Target, a DUF1508 domain-containing protein from Acidithiobacillus ferrivorans: MHFSIKAIKAANKAAGQHFFDRSTMSFFQSRVCRKVTGHYFVTSERCRFDQSAKRTYTLRQVMDNGWISTVGDYGAYSTSRAAHAEAARLWDQDCLEIRQDEEADAGRWEAYTAA

Starting binder, a nanobody: QVQLVESGGGLVQAGDSLRLSCAASGRISDTYSMAWFRQAPGKEREFVAAILGKDGTKYYADSVRGRFTISKDNAKNTVNLRMNSLKSEDTAIYYCAATEKRSTFRLGRVDYYDYWGQGTQVTVSS

Co-folded model of the target and the binder:
């Protein structure tokens, strides 16, 4: 089962975090790609101080406490396809088995975030 | 049993770099995932970075994006945190932690980690 962007935003806000605040997103010229693979998602950013800069893509993970982490390096991908391919690889390899068990236990998410 | 000892903290100016090291008394195996947390005065301990034992995949808190690099040196049995472009908001006690658990979803939880160091102070002046 995959998270949705809506659920990720709600978890981040419930954690008192501001990853998706409009001022923050506008400052980095950030966009959120719609596809979510498990708990991995992709954003893209463009340097606002370099008018020739191309948009780069960053692989993200929502953690069970609602905080967002960056997987690997910021701006590591030139296309969203490359970032989503890494998300799929990570889920398939080691996180898939653990992730499937955690999807079956949705109540643990609420317990961890309520604390 | 694994014992962890952090080193490399200190007082620096904004924009400076620091390298933290975490030495382990027991073998850091492929099964241990290692993390750095930090605690600023009046705040809860927060996740900074992790490196998975099994495949070396690295995870970083959004607050440190692009500035910090976690690495593991199996020959020296250490985990390192290279901190570049330090800011005053990076001022905190930095803790090394380890777990044999596998879920990346819970890397940010303090109670997920079984072993902790005593911490090293990093202070960034403006």
């Amino acid at each position: 089962m995959h998270f949705s962007i809506k659920a990720i935003k709600a978890a981040n806000k419930a954690a008192g975090q501001h990853f998706f605040d409009r001022s923050t997103m506008s400052f980095f010229q950030s966009r959120v790609c719609r596809k979510v693979t498990g708990h991995y998602f992709v954003t893209s950013e463009r340097c606002r101080f370099d008018q020739s800069a191309k948009r780069t893509y960053t692989l993200r993970q929502v953690m069970d406490n609602g905080w967002i982490s960056t997987v690997g390096d910021y701006g590591a991908y030139s296309t969203s396809r490359a970032a989503h391919a890494e998300a799929a690889r990570l889920w398939d390899q080691d996180c898939l088995e653990i992730r499937q068990d955690e999807e079956a236990d949705a109540g643990r998410w609420e317990a961890y975030t309520a604390a | 049993q694994v014992q962890l000892v952090e080193s490399g903290g200190g007082l620096v100016q904004a924009g400076d770099s620091l390298r933290l090291s975490c030495a382990a008394s027991g073998r850091i195996s492929d099964t241990y995932s290692m993390a750095w947390f930090r605690q600023a005065p009046g705040k809860e301990r927060e996740f900074v970075a992790a490196i998975l034992g099994k495949d070396g995949t690295k995870y970083y808190a959004d607050s440190v994006r692009g500035r910090f690099t976690i690495s593991k040196d199996n020959a020296k049995n250490t985990v390192n945190l290279r901190m570049n472009s330090l800011k005053s908001e990076d001022t905190a006690i930095y803790y090394c932690a380890a777990t044999e658990k596998r879920s990346t979803f819970r890397l940010g939880r303090v109670d997920y980690y079984d072993y902790w160091g005593q911490g090293t102070q990093v202070t960034v002046s403006s």

The site centres on target strands flanked by loops and helices. The binder's CDR2 and adjoining framework pair their backbone with target Thr70 and Gly72, while CDR3 gathers around target Met63 and Asp64. Numbering runs sequentially along each chain, not by an antibody scheme.

All structures are computed, and each mutation's effect is inferred from those predictions rather than measured. Each candidate is built on and compared with the reference, the best design so far.

## Candidate 1

Q: Binder Gly108, in CDR3, only grazes target Met63 and Asn65. What does G108T do?

A: It is predicted to be strongly beneficial and becomes the reference. Threonine packs against Met63, and binder Ser103 and Thr104 gain hydrogen bonds, although some contacts outside CDR3 disappear. A branched side chain may steady this version of the loop.

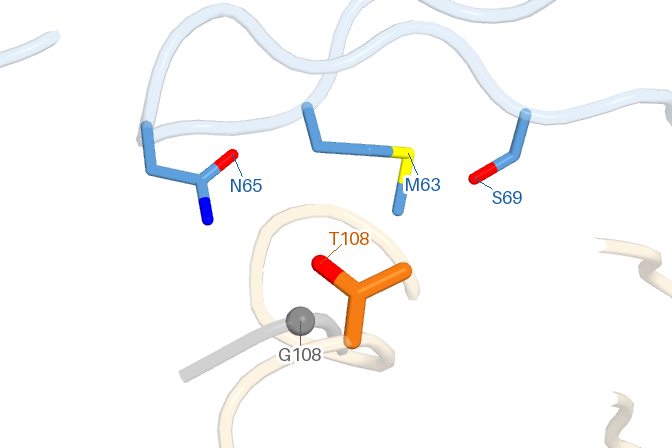
G108T, with the old side chain gray, the new one orange, and target Met63, Asn65 and Ser69 blue. Each close-up shows one of several predicted models, with close polar atoms joined by dashes; the text counts only contacts that most of the models share.

## Candidate 2

Q: In CDR3, Phe105 lies against target His39, Met63, Asp64 and Tyr112. How does F105L fare?

A: The mutation is predicted to be deleterious and is dropped. Leucine keeps a backbone hydrogen bond with Asp64 but packs only against target His39 and Ile98. It may fit less well in the loop as currently shaped.

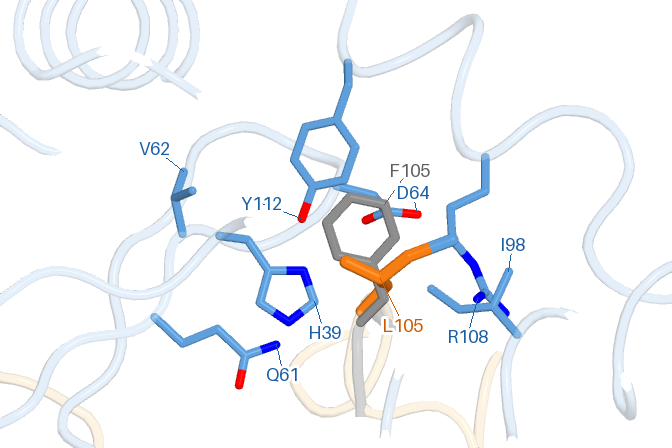
F105L among target His39, Asp64, Ile98 and Tyr112.

## Candidate 3

Q: Asp55, in CDR2, makes scant contact with target Arg89. What follows from D55R?

A: Predicted to be beneficial, it joins the reference. Arginine hydrogen-bonds to target Gln93 and forms salt bridges with Asp94 and Glu97, while binder Lys54 loses its bridge to Glu97. A long, positive side chain probably suits this acidic helix face.

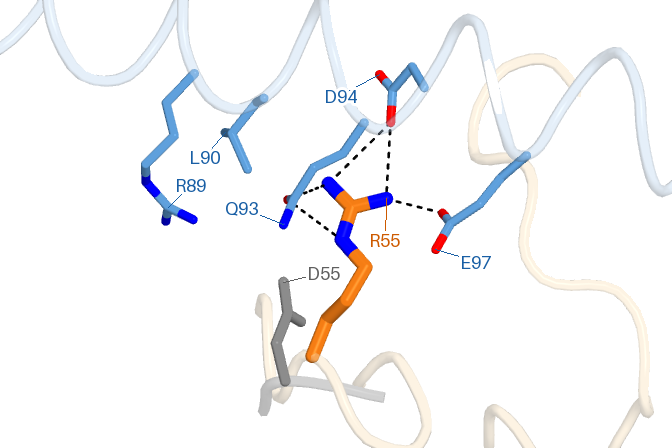
D55R beside target Arg89, Gln93, Asp94 and Glu97.

## Candidate 4

Q: Tyr59, in CDR2, hydrogen-bonds to target Tyr40 and Gln61 and rests on Gln61 and Val71. What about Y59R?

A: This is predicted to be deleterious, so tyrosine stays. Arginine preserves the hydrogen bonds but not the Gln61 packing, and binder Arg55 loses its bridge to target Asp94. A flat ring may suit this surface better than a flexible, charged chain.

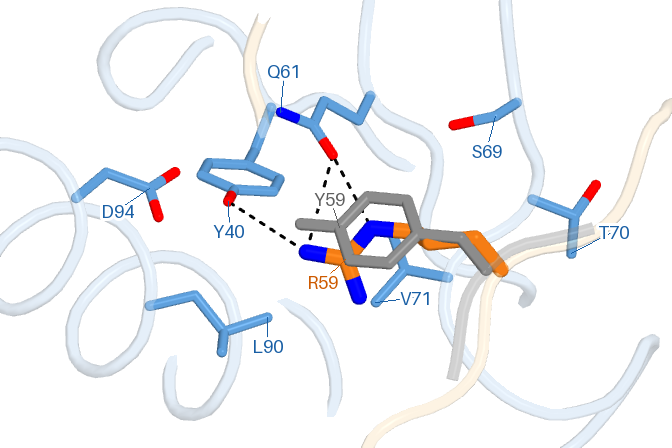
Y59R with target Tyr40, Gln61 and Val71.

## Candidate 5

Q: In CDR3, Leu107 leans on target Met63, and binder Tyr112 skims target Asp101. What does L107D+Y112F do?

A: The pair is predicted to be strongly deleterious and is discarded. The binder cannot be placed reliably, so its new contacts are unknown. A charge beside hydrophobic Met63 could be costly, but neither mutation is tested alone.

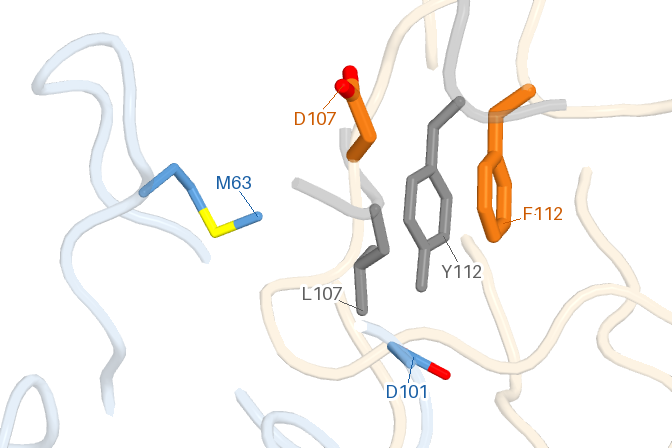
L107D+Y112F with target Met63 and Asp101.

## Candidate 6

Q: Ser103, in CDR3, touches target Ile98 and hydrogen-bonds to Asp101; binder Phe105 contacts target His39, Met63 and Asp64. How does S103F+F105R compare?

A: It is predicted to be neutral, and the reference stands. Phenylalanine trades the Asp101 hydrogen bonds for packing. Arginine meets target His39 and Trp109 and keeps the backbone bond to Asp64, which may help explain the tolerance.

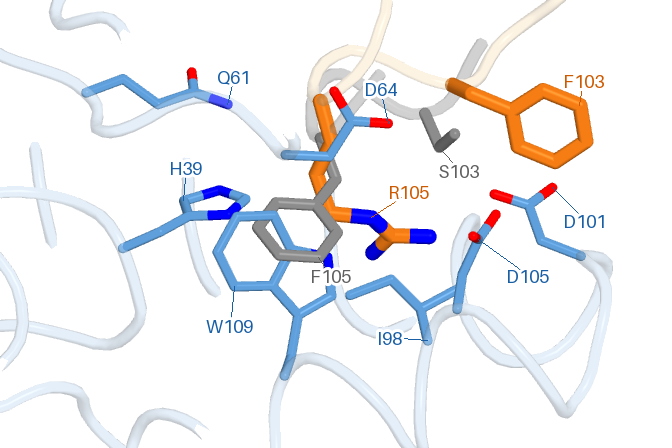
S103F+F105R near target His39, Asp64, Asp101 and Trp109.

## Candidate 7

Q: Arg106, in CDR3, forms a salt bridge with target Asp64, and binder Thr108 sits on target Met63. What comes of R106N+T108H?

A: Together they are predicted to be strongly deleterious, and neither is kept. Both new side chains hydrogen-bond to Asp64, and histidine packs against target Met63 and Asn65. These contacts do not explain the drop, though histidine's bulk might strain the loop.

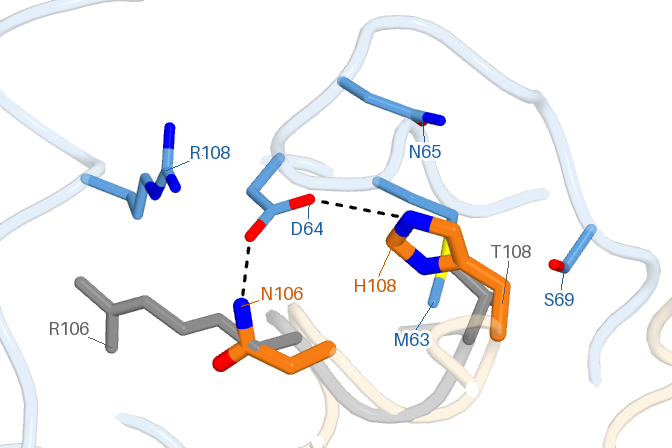
R106N+T108H beside target Met63, Asp64 and Asn65.

## Candidate 8

Q: Binder Arg106 pairs with target Asp64. What happens when R106E reverses its charge?

A: The reversal is predicted to be neutral and is not adopted. Glutamate still lies against Asp64 despite their like charges, suggesting that this salt bridge contributes little.

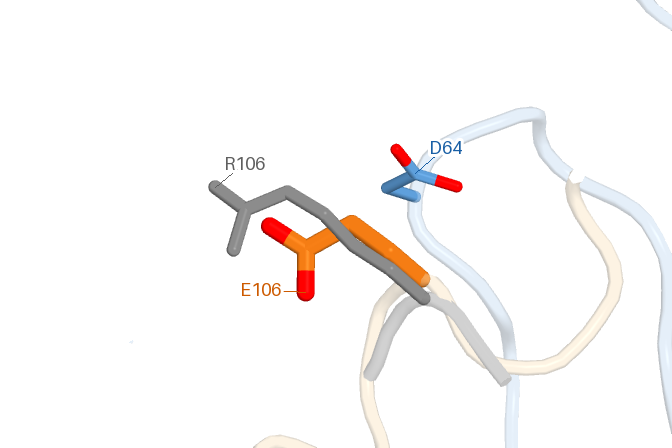
R106E next to target Asp64.

## Candidate 9

Q: In CDR3, Lys101 hardly reaches target Asp101, while binder Arg109 bridges to target Asp64. What is the effect of K101R+R109Y?

A: It is predicted to be strongly deleterious, leaving the reference unchanged. The new arginine pairs with target Asp105 but approaches the target's positive Arg108. Tyrosine gives up the Asp64 bridge to pack against target Asn65 and bond to its backbone. Either the repulsion or the lost bridge could contribute.

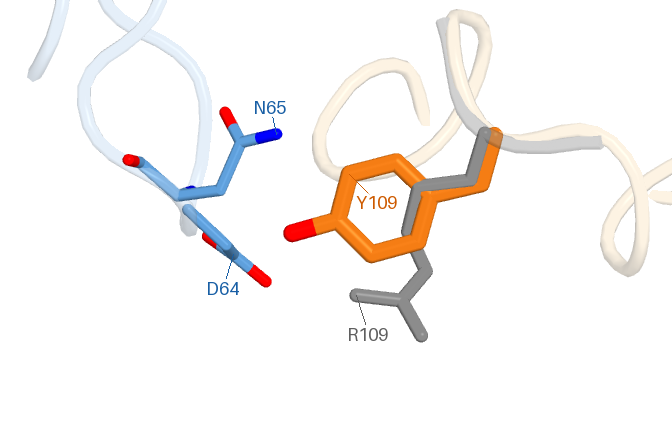
R109Y with target Asp64 and Asn65.

## Candidate 10

Q: Binder Thr108 rests against target Met63. How does T108A fare?

A: Alanine is predicted to be deleterious, so threonine remains. The Met63 contact survives, but binder Tyr59 loses its hydrogen bond to target Gln61, and binder Arg106 its bridge to target Asp64. Position 108 may act through loop shape more than direct packing.

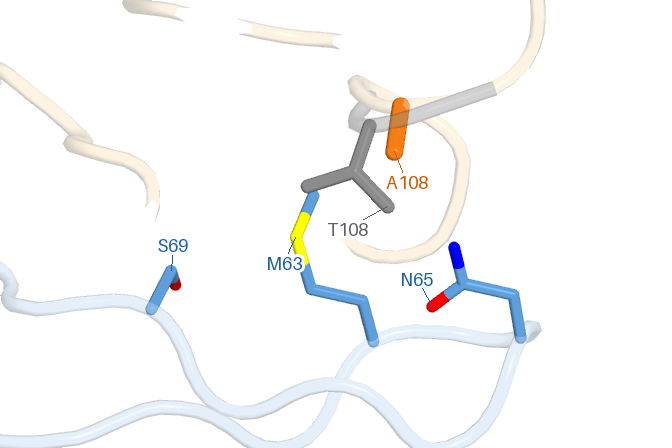
T108A near target Met63, Asn65 and Ser69.

## Candidate 11

Q: Binder Ser103 contacts target Ile98 and hydrogen-bonds to Asp101. What does S103K change?

A: The mutation is predicted to be neutral and is left out. Lysine merely brushes Asp101 and forms no salt bridge, so serine's hydrogen bonds appear dispensable.

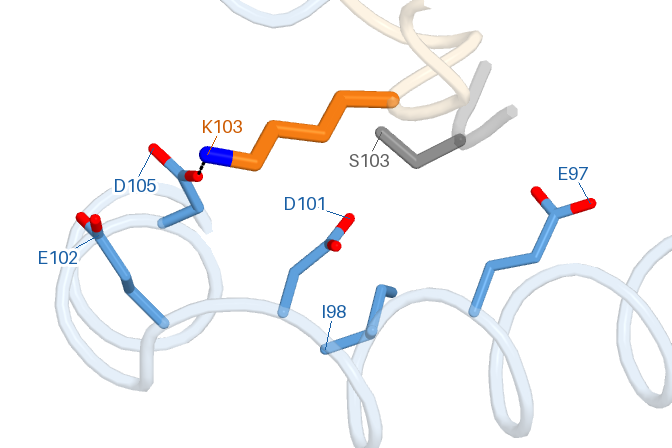
S103K alongside target Glu97, Ile98, Asp101 and Asp105.

## Candidate 12

Q: Binder Arg55 engages target Gln93, Asp94 and Glu97. What results from R55S?

A: This candidate is predicted to be deleterious, and arginine is retained. Serine scarcely reaches Gln93 and makes no salt bridges, supporting the idea that length and positive charge help here.

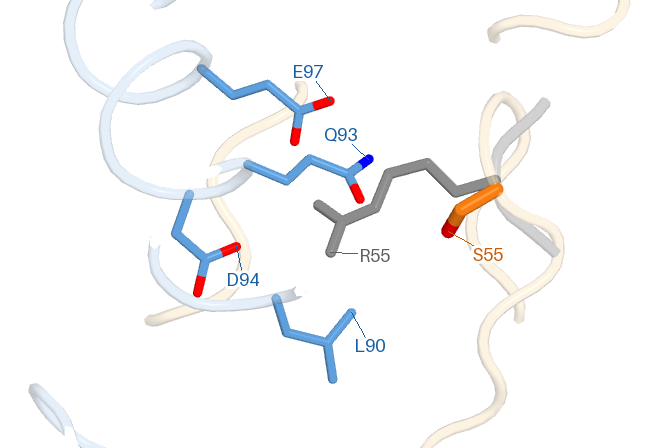
R55S facing target Gln93, Asp94 and Glu97.

## Candidate 13

Q: Binder Tyr59 hydrogen-bonds to target Tyr40 and Gln61, and binder Leu107 touches target Met63. What about Y59F+L107I?

A: The combination is predicted to be deleterious and is set aside. Lacking a hydroxyl, phenylalanine loses those bonds and packs against target Met63 and Val71, while isoleucine finds no lasting contact. Either loss might be responsible.

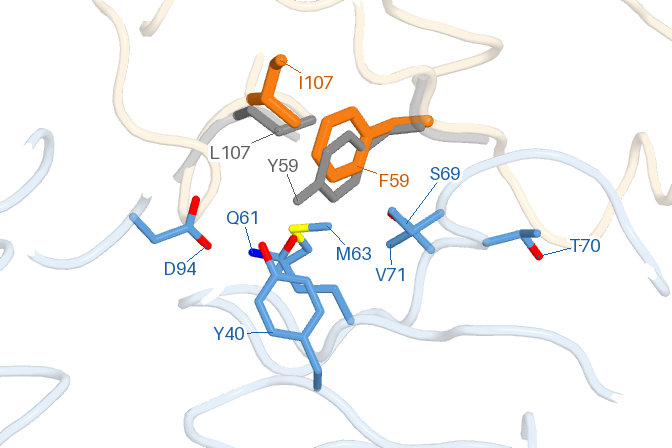
Y59F+L107I with target Tyr40, Gln61, Met63 and Val71.

## Candidate 14

Q: Binder Ser103 contacts target Ile98 and Asp101, and its CDR3 neighbour Thr104 hydrogen-bonds to target Gln61 and Asp94. How does S103N+T104S compare?

A: It is predicted to be beneficial and becomes the reference. Serine keeps threonine's hydrogen bonds, while asparagine only skims Ile98 and Asp101. Binder Arg102 takes over the bridge to target Glu97 from binder Arg55, and binder Phe105 gains target Phe3 and Val62. The benefit may come from the loop resettling, with neither mutation's share established.

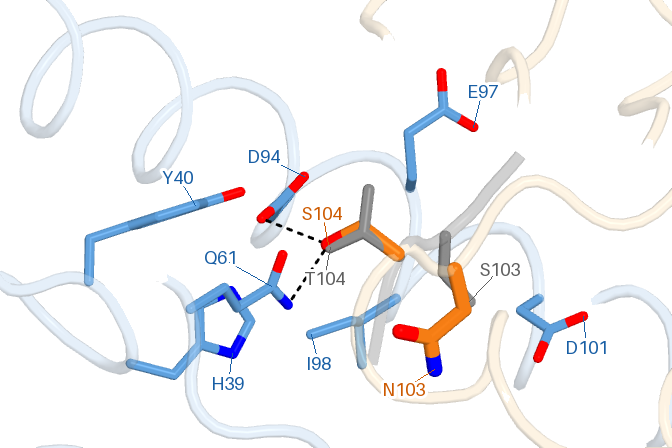
S103N+T104S among target Gln61, Asp94, Ile98 and Asp101.

## Candidate 15

Q: Binder Phe105 nestles against target Phe3, His39 and Val62 through Asp64; binder Arg106 now only grazes target Asp64 and Asp101. What does F105W+R106E do?

A: The pair is predicted to be neutral, so the reference holds. Tryptophan keeps His39 and the Asp64 backbone bond and reaches target Asp94, Glu97 and Ile98, while glutamate sits near the like-charged Asp64. Both may be tolerated, or their effects may cancel.

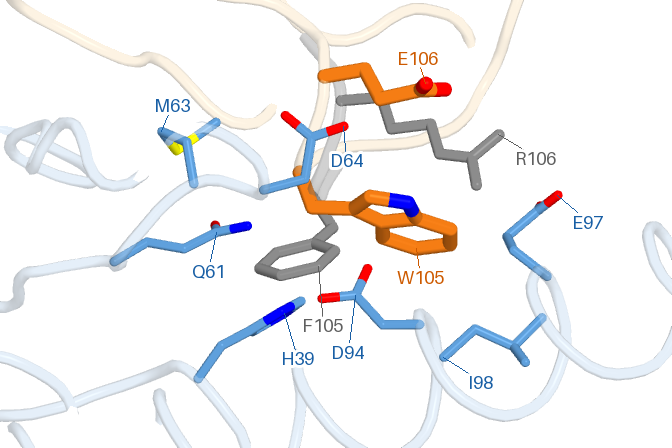
F105W+R106E near target His39, Asp64, Asp94, Glu97 and Ile98.

## Candidate 16

Q: Binder Arg55 hydrogen-bonds to target Gln93, and binder Asn103 lightly touches target Ile98 and Asp101. What follows from R55D+N103S?

A: Restoring these starting residues is predicted to be strongly deleterious, and the reference is unchanged. Aspartate pairs with target Arg89 and serine packs against Asp101, but binder Arg102 loses its bridge to target Glu97. Earlier results at position 55 implicate the aspartate, though serine may contribute.

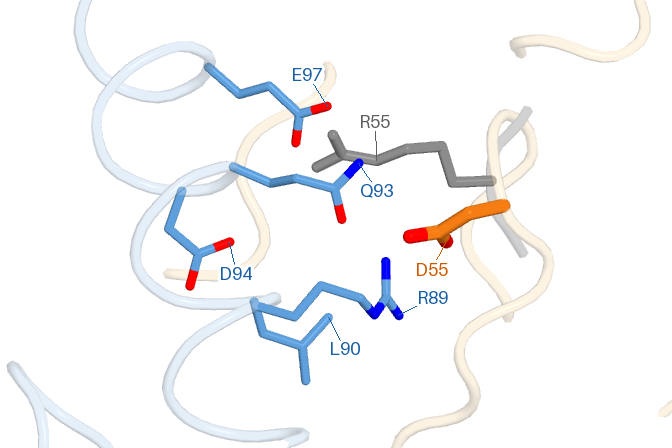
R55D with target Arg89, Gln93, Asp94 and Glu97.

## Candidate 17

Q: Binder Phe105 contacts target Phe3, His39 and Val62 through Asp64, and binder Thr108 leans on target Met63. How does F105L+T108G fare?

A: This pairing is predicted to be beneficial and is carried forward. Leucine packs against target His39, Gln61, Asp64 and Ile98, glycine hardly meets Met63, and binder Tyr112 gains a hydrogen bond to target Asp101. Both residues were disfavored in earlier settings. Glycine's flexibility may help leucine settle in the altered loop, but the contacts do not establish this.

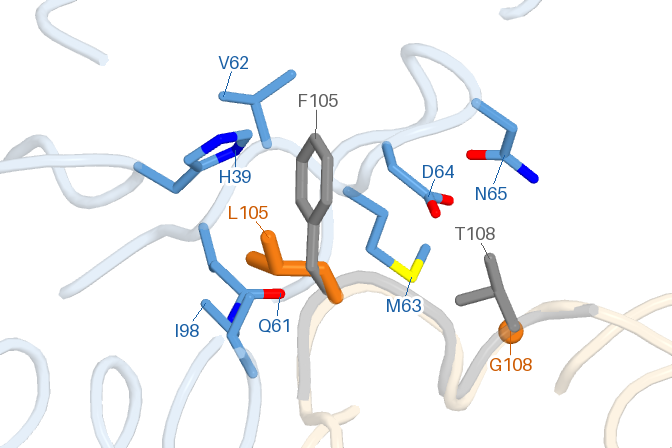
F105L+T108G among target His39, Gln61, Met63, Asp64 and Ile98.

## Candidate 18

Q: Binder Arg109 forms a salt bridge with target Asp64. What is the effect of R109I?

A: It is predicted to be neutral and is not kept. Isoleucine packs against target Asn65 instead, suggesting that the bridge is replaceable here.

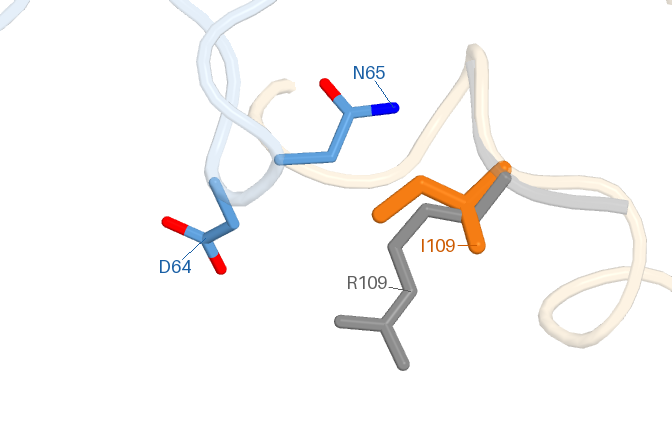
R109I beside target Asp64 and Asn65.

## The resulting design

Candidate 17 is the best overall and is predicted to be far better than the start. It carries D55R+S103N+T104S+F105L, with position 108 back at glycine.

Final sequence: QVQLVESGGGLVQAGDSLRLSCAASGRISDTYSMAWFRQAPGKEREFVAAILGKRGTKYYADSVRGRFTISKDNAKNTVNLRMNSLKSEDTAIYYCAATEKRNSLRLGRVDYYDYWGQGTQVTVSS

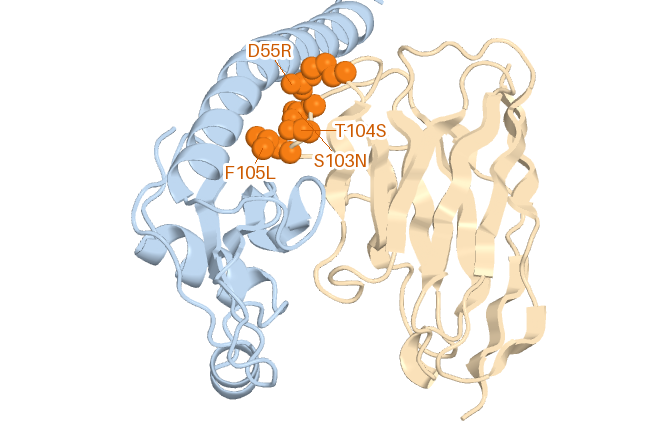
The final complex, with the target pale blue, the binder pale orange, and side chains that differ from the start as orange spheres.

## What this target wants

The predictions favor a binder whose Lys58 and Tyr60 pair their backbones with target Gly72 and Thr70, while framework Asp62 bridges to target Arg60. These contacts appear in both the starting and final designs but are untested by mutation. Binder position 59 favors tyrosine, which offers both a ring and a hydroxyl. Position 55 favors a long, positive arginine facing target Gln93, Asp94 and Glu97.

In CDR3, the favored arrangement has a small hydroxyl side chain at 104, bonding to target Gln61 and Asp94. Binder residue 105 packs against target His39 and bonds its backbone to Asp64. Its side chain is best chosen together with position 108: phenylalanine outperforms leucine alongside threonine, yet leucine with glycine does best in the final loop. Binder positions 103, 106 and 109 each tolerate a very different side chain, so a modelled hydrogen bond or salt bridge need not be important.

The predictions argue against aspartate or serine at binder position 55 and arginine at 59. They also disfavor L107D+Y112F, Y59F+L107I, R106N+T108H and K101R+R109Y, which makes keeping binder Leu107 and avoiding bulk at 108 prudent, although neither effect is isolated.